# Reading a Designed Interface, One Mutation at a Time

Begin with a proline. In the target's sequence it sits in the stretch Ser-Gln-Pro-Gly, where a loop gives way to a helix. Its side chain is a compact, greasy ring that offers a partner no hydrogen bond, so what it can give a binder is a surface to lie against.

The target is an HTH lysR-type domain-containing protein from Gammaproteobacteria. Domains of this family are known for binding DNA.

Target sequence: MKLQQMRFVVAIADNQLNVSNAAKALYTSQPGVSRQLRLMEEELDLVIYQRKGKQITGITVQGEYVLAGFREILQKVGEIKYITKTMTLQQDKLEPQYAIAV

The binder is a minibinder of 92 residues.

Starting binder sequence: SRVRRRMRRILRNPTARRLFLRLFRRLFFGDDEEVAAALAEAEGLDADGIIDAVYAILQKGSGEPLTEEMKEKDFEDFLDDSEDELEEALAQ

Predicted structure:
């Protein structure tokens, strides 16, 4: 399971359950997004998104739990990157940009 | 490209080739019969012919123009995600 796979799965929800729009936002193909979703559902042995034919029509109860978890993981990654970047800027006290920083 | 070299190695082995095409169809397109028929026709080609065919199938299935970089990224991810199965098939 990779962070980028979580982004693919979350992007469907963030794009009104439209796989084509999620693919555009991710700079990849619609079949590529469908593949990532299929792999994730296979790995977790559950269905994240409800379908009617080939269209996603909703989020399953288990899917709501999974998506919430993925959003928290992705948020924590972003927090770590931000915090460590702040630590690096603080350690470089000898550079004048600390005096300018906001 | 590095992605094409990886695919050539796989597609030259008959056992790995069959697995590659089955995984490609199932994972990107599910049980799409038109894709299955197109892959069955392509299986008789050499490795480069099969590579060109799967690129064309991906492009057609997207419904929108794909850059070469987007297609190579999809195939790189597919190869990485399927590595254990494909390497096992190559060993046999």
């Amino acid at each position: 399971m990779k962070l980028q796979q979580m982004r693919f799965v979350v992007a469907i929800a963030d794009n009104q359950l439209n796989v084509s729009n999620a693919a555009k936002a991710l700079y990849t193909s619609q079949p590529g997004v469908s593949r990532q979703l299929r792999l994730m559902e296979e790995e977790l042995d559950l269905v994240i998104y409800q379908r009617k034919g080939k269209q996603i029509t909703g989020i399953t109860v288990q899917g709501e739990y999974v998506l919430a978890g993925f959003r928290e993981i992705l948020q924590k990654v972003g927090e770590i990157k931000y915090i460590t970047k702040t630590m690096t800027l603080q350690q470089d006290k000898l550079e004048p940009q600390y005096a300018i920083a906001v | 490209s590095r992605v094409r070299r990886r695919m050539r190695r796989i597609l030259r082995n008959p056992t790995a080739r069959r697995l590659f095409l089955r995984l490609f169809r199932r994972l990107f397109f599910g049980d799409d019969e038109e894709v299955a028929a197109a892959l069955a026709e392509a299986e008789g080609l050499d490795a480069d012919g099969i590579i060109d065919a799967v690129y064309a199938i991906l492009q057609k299935g997207s419904g929108e123009p794909l850059t070469e970089e987007m297609k190579e990224k999809d195939f790189e991810d597919f190869l990485d995600d399927s590595e254990d199965e494909l390497e096992e098939a190559l060993a046999q």

The proline is the target's P31. Around it lie positive charges (K2, K24, R35, R38, K54), small polar groups (S20, T28, S29, Q30) and two more greasy residues, F8 and L39. In the starting model, the binder's F28, F29 and L58 rested against P31, its L27 covered L39, and its acidic residues D32, E64 and D81 paired with target lysines and an arginine.

Every structure and every effect on binding below was computed with a structure prediction model, not measured. Whether any of these designs really binds is unknown. Each round changed the working design, meaning the best one so far, and a mutation was kept only if the prediction improved.

## 1. R26→E

R26→E was worth a look, because it was predicted to impair binding to the target. The working design stayed as it was. R26 sits in the binder's helix 2, where it formed a salt bridge with the target's E42 and a backbone hydrogen bond to R38. E26 kept only a marginal contact with R38. The likely reason is charge: a glutamate cannot pair with another glutamate.

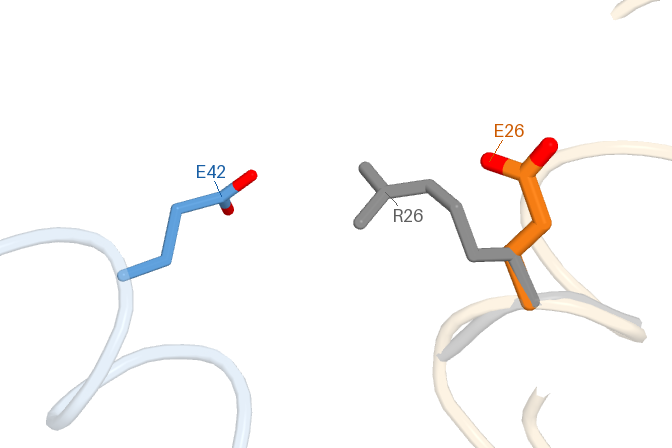
Close-up of R26→E with the target's E42, showing the old side chain in gray, the new one in orange and the target residue in blue. Throughout, dashed lines are the polar contacts of just the one model drawn; some don't hold up in repeat predictions, and the text doesn't count them.

## 2. S62→W

The modelled effect of S62→W on target engagement was comparable to the working design, so it was not carried forward. S62, in a binder loop, had only grazed the target's S29, Q30 and P31. W62 lay across Q30, P31, S34 and K54, and nearby G61 and E64 gained hydrogen bonds to K54 and Q30. In exchange, F29 lost its packing against P31, F28 lost G32, and D32 lost its salt bridge with K54. The large aromatic side chain probably gained its contacts at the expense of others.

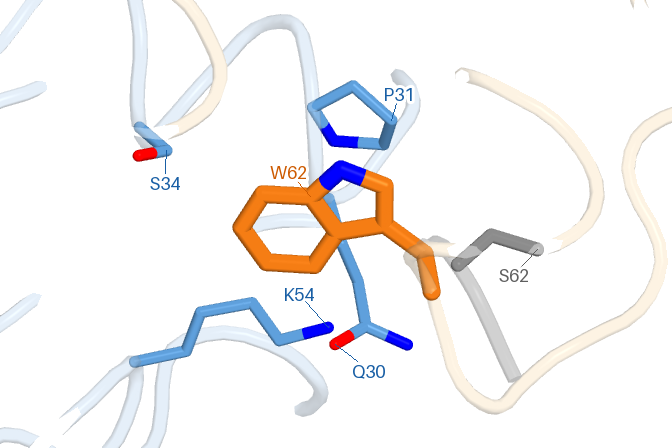
Close-up of S62→W with the target's Q30, P31, S34 and K54, the old binder laid onto the new pose.

## 3. S62→N

As a result of S62→N, predicted affinity toward the target was gained, and N62 joined the working design. At the same loop position, N62 settled against the target's S29, and its side chain formed a hydrogen bond to the backbone of Q30. Asparagine is small and polar, which plausibly suits a spot where the target offers backbone polar groups.

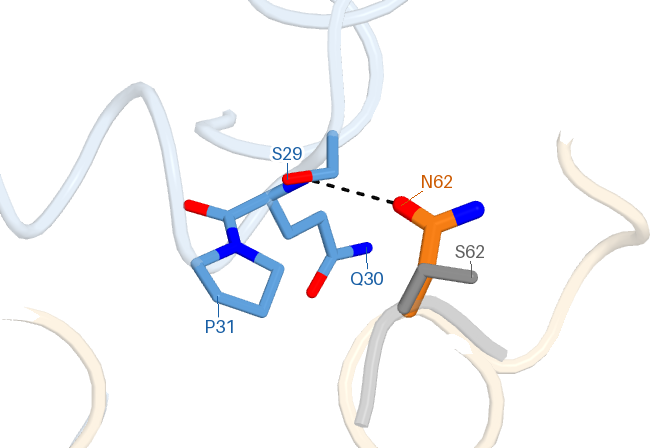
Close-up of S62→N with the target's S29, Q30 and P31.

## 4. G63→D

With G63→D installed, the binder was expected to prove superior to the working design, and the mutation was kept. G63, next along the loop, had made no lasting contact. D63 formed a hydrogen bond to the target's S20, and it packed against Q30 while its backbone hydrogen-bonded to the same residue. Around it, N62 also came to rest on Q30, and E64 on K24. The backbone bond to R38 passed from R26 to F28, and D81 lost its salt bridge with K2. The inference is that a short acidic side chain fits this polar patch, where glycine had no side chain to offer.

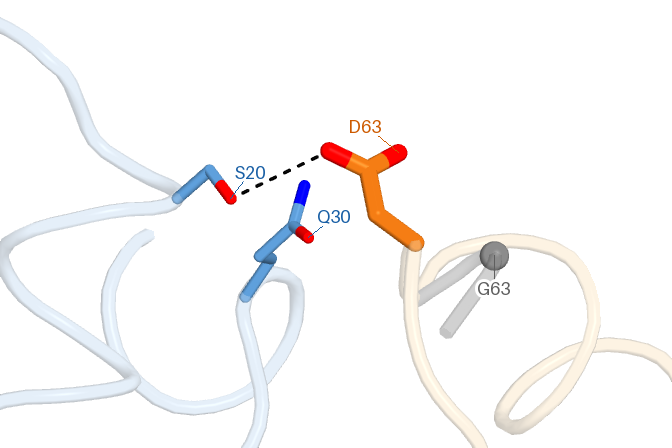
Close-up of G63→D with the target's S20 and Q30.

## 5. E64→A

E64→A was worth a look, because it was not predicted to move binding to the target. It was set aside. E64, in the same loop, had packed against the target's K24 and formed a salt bridge with it. A64 made no lasting contact. Elsewhere, D81 of the binder regained its salt bridge with K2, which may have offset the loss.

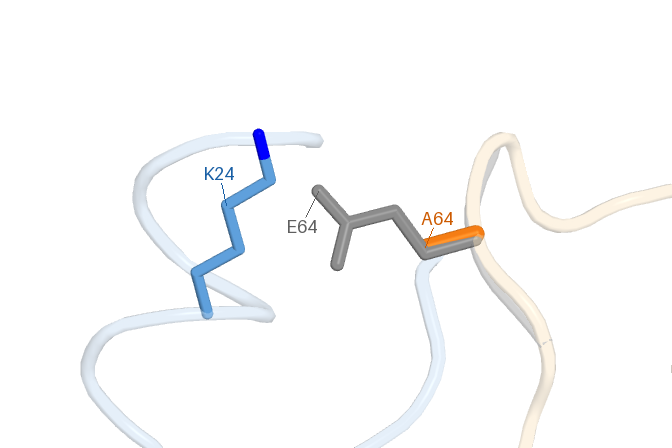
Close-up of E64→A with the target's K24.

## 6. E64→V

The modelled effect of E64→V on target engagement was again comparable to the working design, which did not change. V64 only brushed the target's K24, and an uncharged side chain cannot replace the salt bridge. As with alanine, D81 paired with K2 again, and this time it also packed against L39. The K24 salt bridge seems dispensable when contacts elsewhere can compensate.

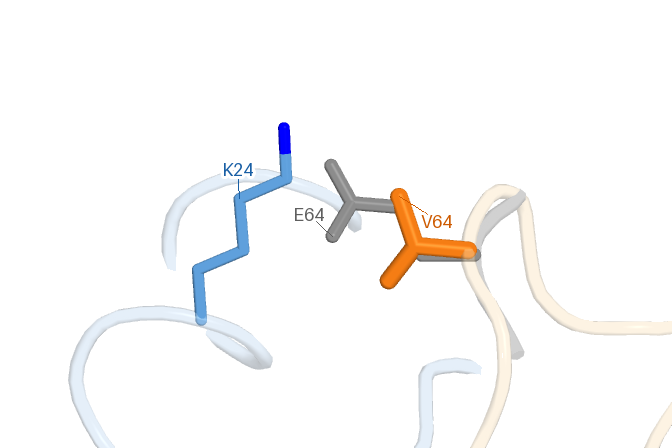
Close-up of E64→V with the target's K24.

## 7. L58→A

As a result of L58→A, much of the predicted affinity toward the target was lost, and the mutation was dropped. L58, in helix 4, had packed against the target's P31. A58 scarcely reached it. Alanine is greasy too, but much smaller, so the probable cause is lost hydrophobic bulk beside the proline.

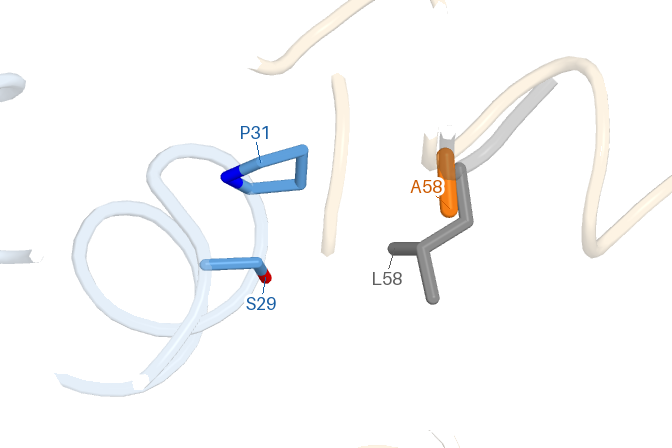
Close-up of L58→A with the target's S29 and P31.

## 8. F78→A

With F78→A installed, the binder was expected to prove equivalent to the working design, so nothing was carried forward. F78 lies in helix 5, where its ring rested against the target's R35. A78 still touched R35 despite its size, and D81 gained a salt bridge with K2. The bulk of the ring was probably not essential here.

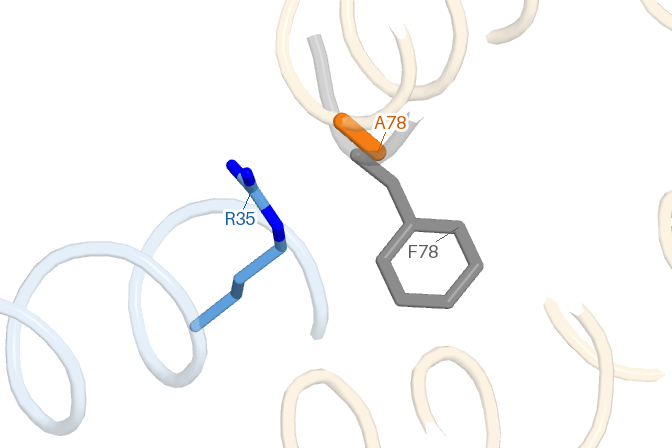
Close-up of F78→A with the target's R35.

## 9. L66→A

L66→A was worth a look, because it was predicted to impair binding to the target. The working design kept its leucine. L66, in the loop ahead of helix 5, had packed against the target's S29, and A66 made only slight contact there. Three neighbors lost contacts as well: F28 its backbone bond to R38, N62 its packing on Q30, and D63 its hydrogen bond to S20. A smaller side chain may have left this loop less well supported.

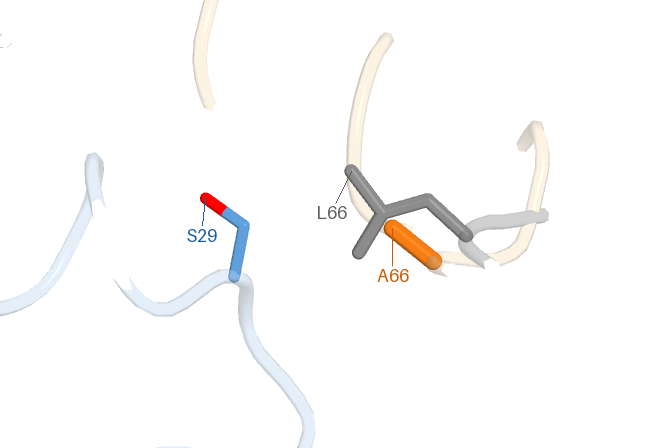
Close-up of L66→A with the target's S29.

## 10. D77→E

The modelled effect of D77→E on target engagement was comparable to the working design, and the mutation was not adopted. D77, in helix 5, had just touched the target's R35. The longer E77 formed a salt bridge with R35, and D81 gained one with K2. On paper that is two new charge pairs, yet the prediction did not move, and the contacts do not explain why.

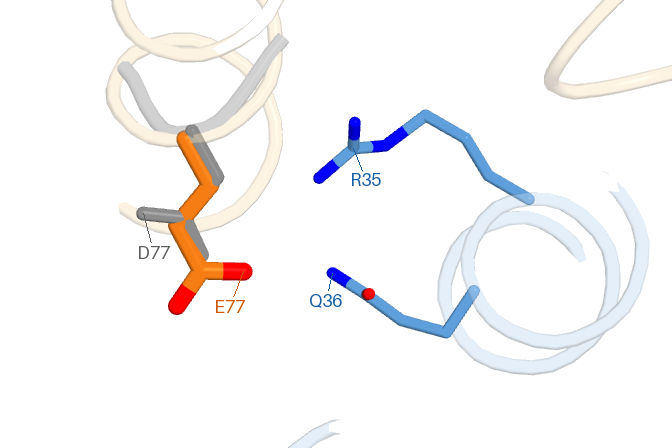
Close-up of D77→E with the target's R35 and Q36.

## 11. D77→L

As a result of D77→L, predicted affinity toward the target was gained, and L77 entered the working design. It packed against the target's F8, a residue that D77 had not reached. Nearby, K73 and D74 formed side-chain hydrogen bonds to the backbones of L26 and S29, and L58 now packed on S29 as well as P31. There were losses too: F28's backbone bond to R38, D32's salt bridge with K54, and D63's hydrogen bond to S20. A greasy side chain meeting an aromatic one is the likeliest source of the gain, though the other shifts may have contributed.

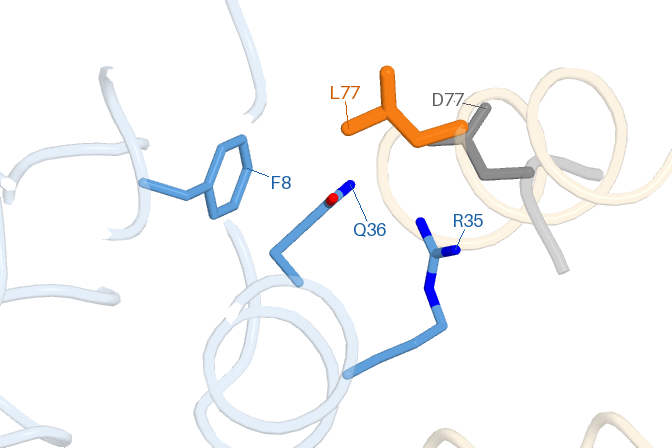
Close-up of D77→L with the target's F8, R35 and Q36.

## 12. F78→W

With F78→W installed, the binder was expected to prove inferior to the working design, which kept its phenylalanine. W78 still packed against the target's R35, so the direct contact survived. What disappeared was D81's hydrogen bond to Q36 and its packing on L39. The larger ring system may have disturbed that neighbor.

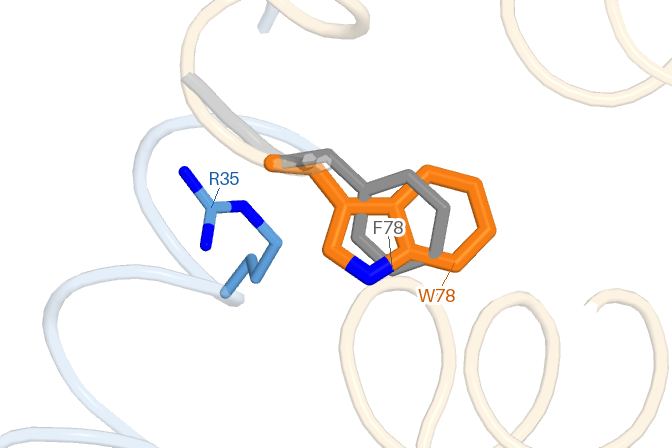
Close-up of F78→W with the target's R35.

## 13. F78→K

F78→K was worth a look, because it was predicted to impair binding to the target severely. It was rejected. K78 touched the target's R35 through a backbone hydrogen bond, and D74 and L79 gained backbone bonds to R35 too. Meanwhile L77 came away from F8, D81 lost its salt bridge with R35, and D74 lost its side-chain bond to the backbone of S29. Placing a positive charge beside an arginine probably invites repulsion.

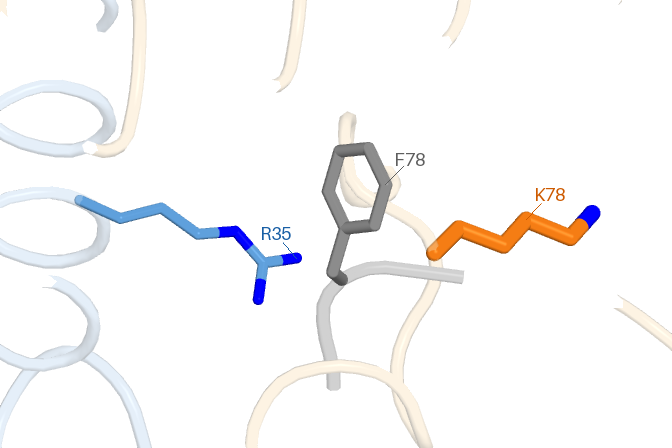
Close-up of F78→K with the target's R35.

## 14. E69→L

The modelled effect of E69→L on target engagement was a large reduction relative to the working design, so E69 stayed. This helix 5 residue had made only a passing contact with the target's Y27. With leucine there, the model could not place the binder with confidence, so no new contacts can be read. The old ones do not explain so large a drop.

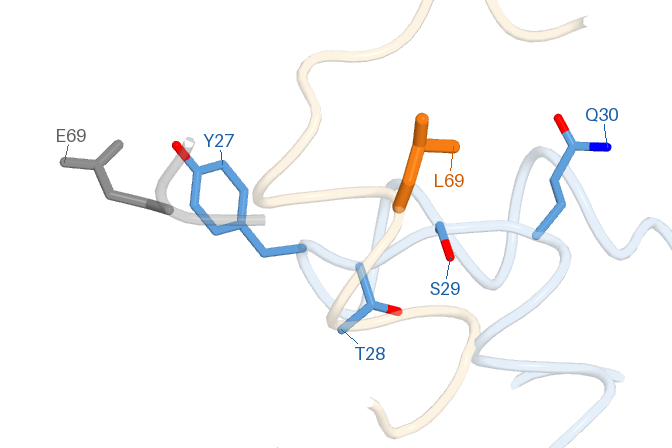
Close-up of E69→L with the target's Y27, T28, S29 and Q30, the variant laid onto the earlier design's pose.

## 15. L58→V

As a result of L58→V, predicted affinity toward the target was neither gained nor lost, and leucine was retained. In the working design, L58 packed against the target's S29 and P31, whereas V58 met both only lightly. Valine is smaller than leucine but bulkier than alanine, so it may keep enough greasy volume to serve.

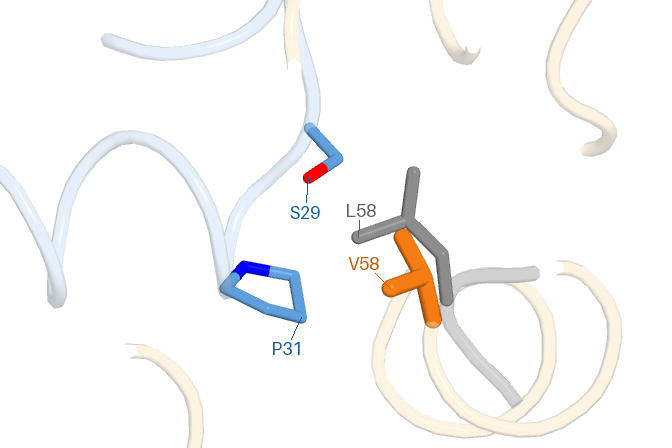
Close-up of L58→V with the target's S29 and P31.

## 16. L27→A

With L27→A installed, the binder was expected to prove far inferior to the working design, and the mutation was discarded. L27, in helix 2, had packed against the target's R35 and L39 while its backbone hydrogen-bonded to R38. A27 kept R35 and the backbone bond but lost L39. R26 lost its salt bridge with E42, and D81 its contacts with Q36 and L39, though D81 did pack on R35. The smaller side chain probably left L39 without a greasy partner.

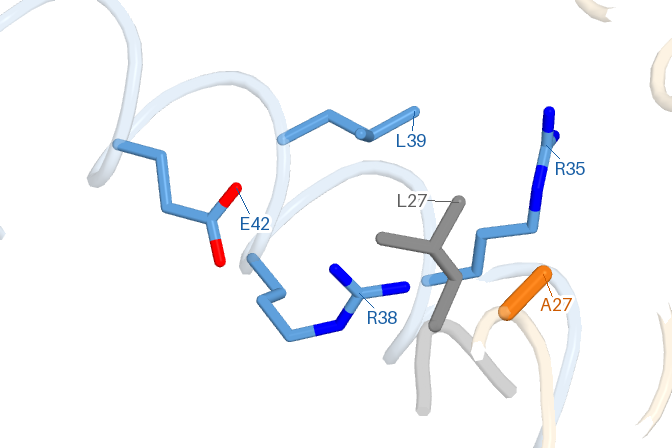
Close-up of L27→A with the target's R35, R38, L39 and E42.

## 17. L77→K

L77→K was worth a look, because it was predicted to impair binding to the target severely. The working design kept L77, which packed against the target's F8 from helix 5. With K77, the model found no placement it could trust, so the new contacts cannot be read. A charged side chain is a poor substitute for a greasy one against phenylalanine, and R35 lies close enough that repulsion may also play a part.

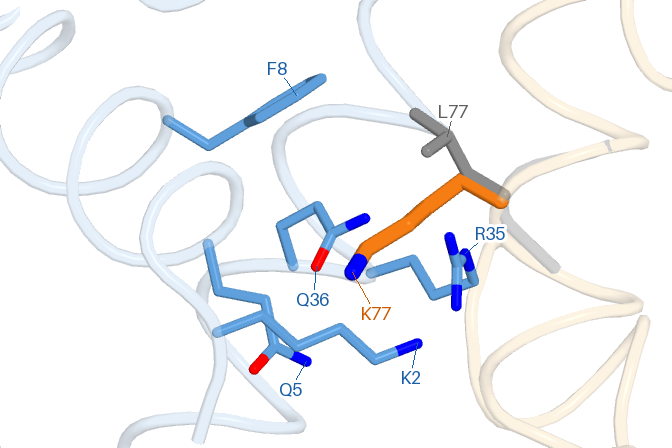
Close-up of L77→K with the target's K2, Q5, F8, R35 and Q36, the variant laid onto the earlier design's pose.

## 18. K73→R

The modelled effect of K73→R on target engagement was comparable to the working design, which remained in place. K73, in helix 5, packed against the target's T28, and its side chain hydrogen-bonded to the backbone of L26. R73 did both as well, and R26 gained a backbone bond to R38. Both side chains are long and positively charged, which probably explains the even result.

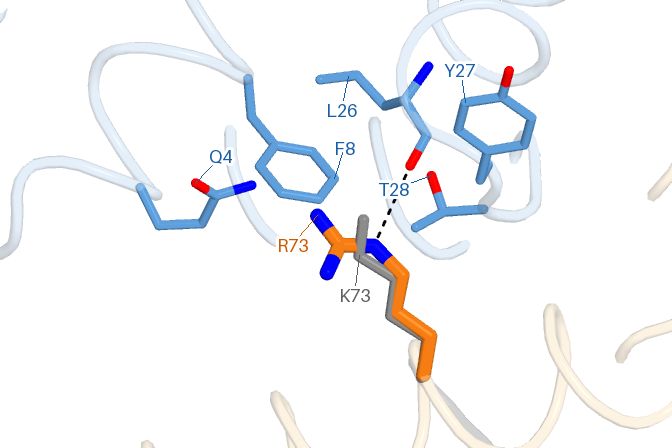
Close-up of K73→R with the target's Q4, F8, L26, Y27 and T28.

## 19. D32→E

As a result of D32→E, predicted affinity toward the target was neither gained nor lost, and the mutation was not kept. D32, in a binder loop, had only skimmed the target's K54. The longer E32 formed a salt bridge with it, and R26 again gained a backbone bond to R38. This salt bridge seems to add little, perhaps because it lies apart from the greasy contacts.

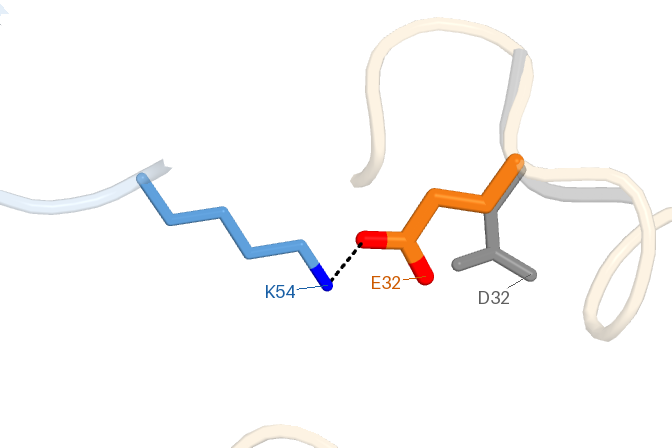
Close-up of D32→E with the target's K54.

## The final design

The best design carried S62→N + G63→D + D77→L. It was predicted to be far better than the starting binder, with a confidently modelled interface.

Final binder sequence: SRVRRRMRRILRNPTARRLFLRLFRRLFFGDDEEVAAALAEAEGLDADGIIDAVYAILQKGNDEPLTEEMKEKDFELFLDDSEDELEEALAQ

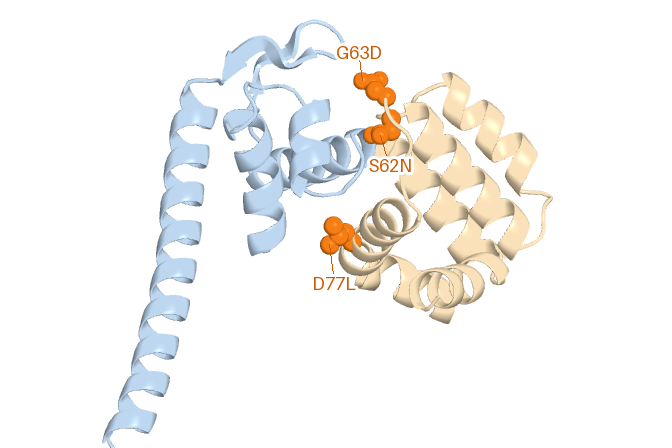
The whole final complex, with the target in pale blue, the binder in pale orange and the side chains that differ from the start shown as orange spheres.

## What this target wants from a binder

The predictions favor greasy side chains at a few fixed points. Position 27 needs leucine's bulk over L39 and R35. Position 58 needs leucine or valine near P31, since alanine was predicted to be far worse. Position 66 favors leucine over alanine beside S29. Position 77 favors leucine against F8: acidic residues there were weaker, and lysine was very poor.

Between these points, the predictions favor small polar groups. Asparagine at 62 and aspartate at 63 suit the stretch around S29 and Q30. Tryptophan at 62 made more contacts without a predicted gain, a reminder that contact count alone is a weak guide.

Charge needs care. Arginine at 26 suits E42, and glutamate there does not. At 73, lysine and arginine serve equally. Near R35, avoid adding positive charge: lysine at 78 or 77 was predicted to be very costly. Position 78 tolerated alanine, though that was tried before L77 was in place, and tryptophan was worse. Salt bridges at the edges, to K24 from 64 or to K54 from 32, appear optional.

Keep glutamate at 69 rather than leucine, even though the reason is unclear. F28, F29, M70, D74 and D81 also line the final interface, but they were never mutated, so their importance remains untested.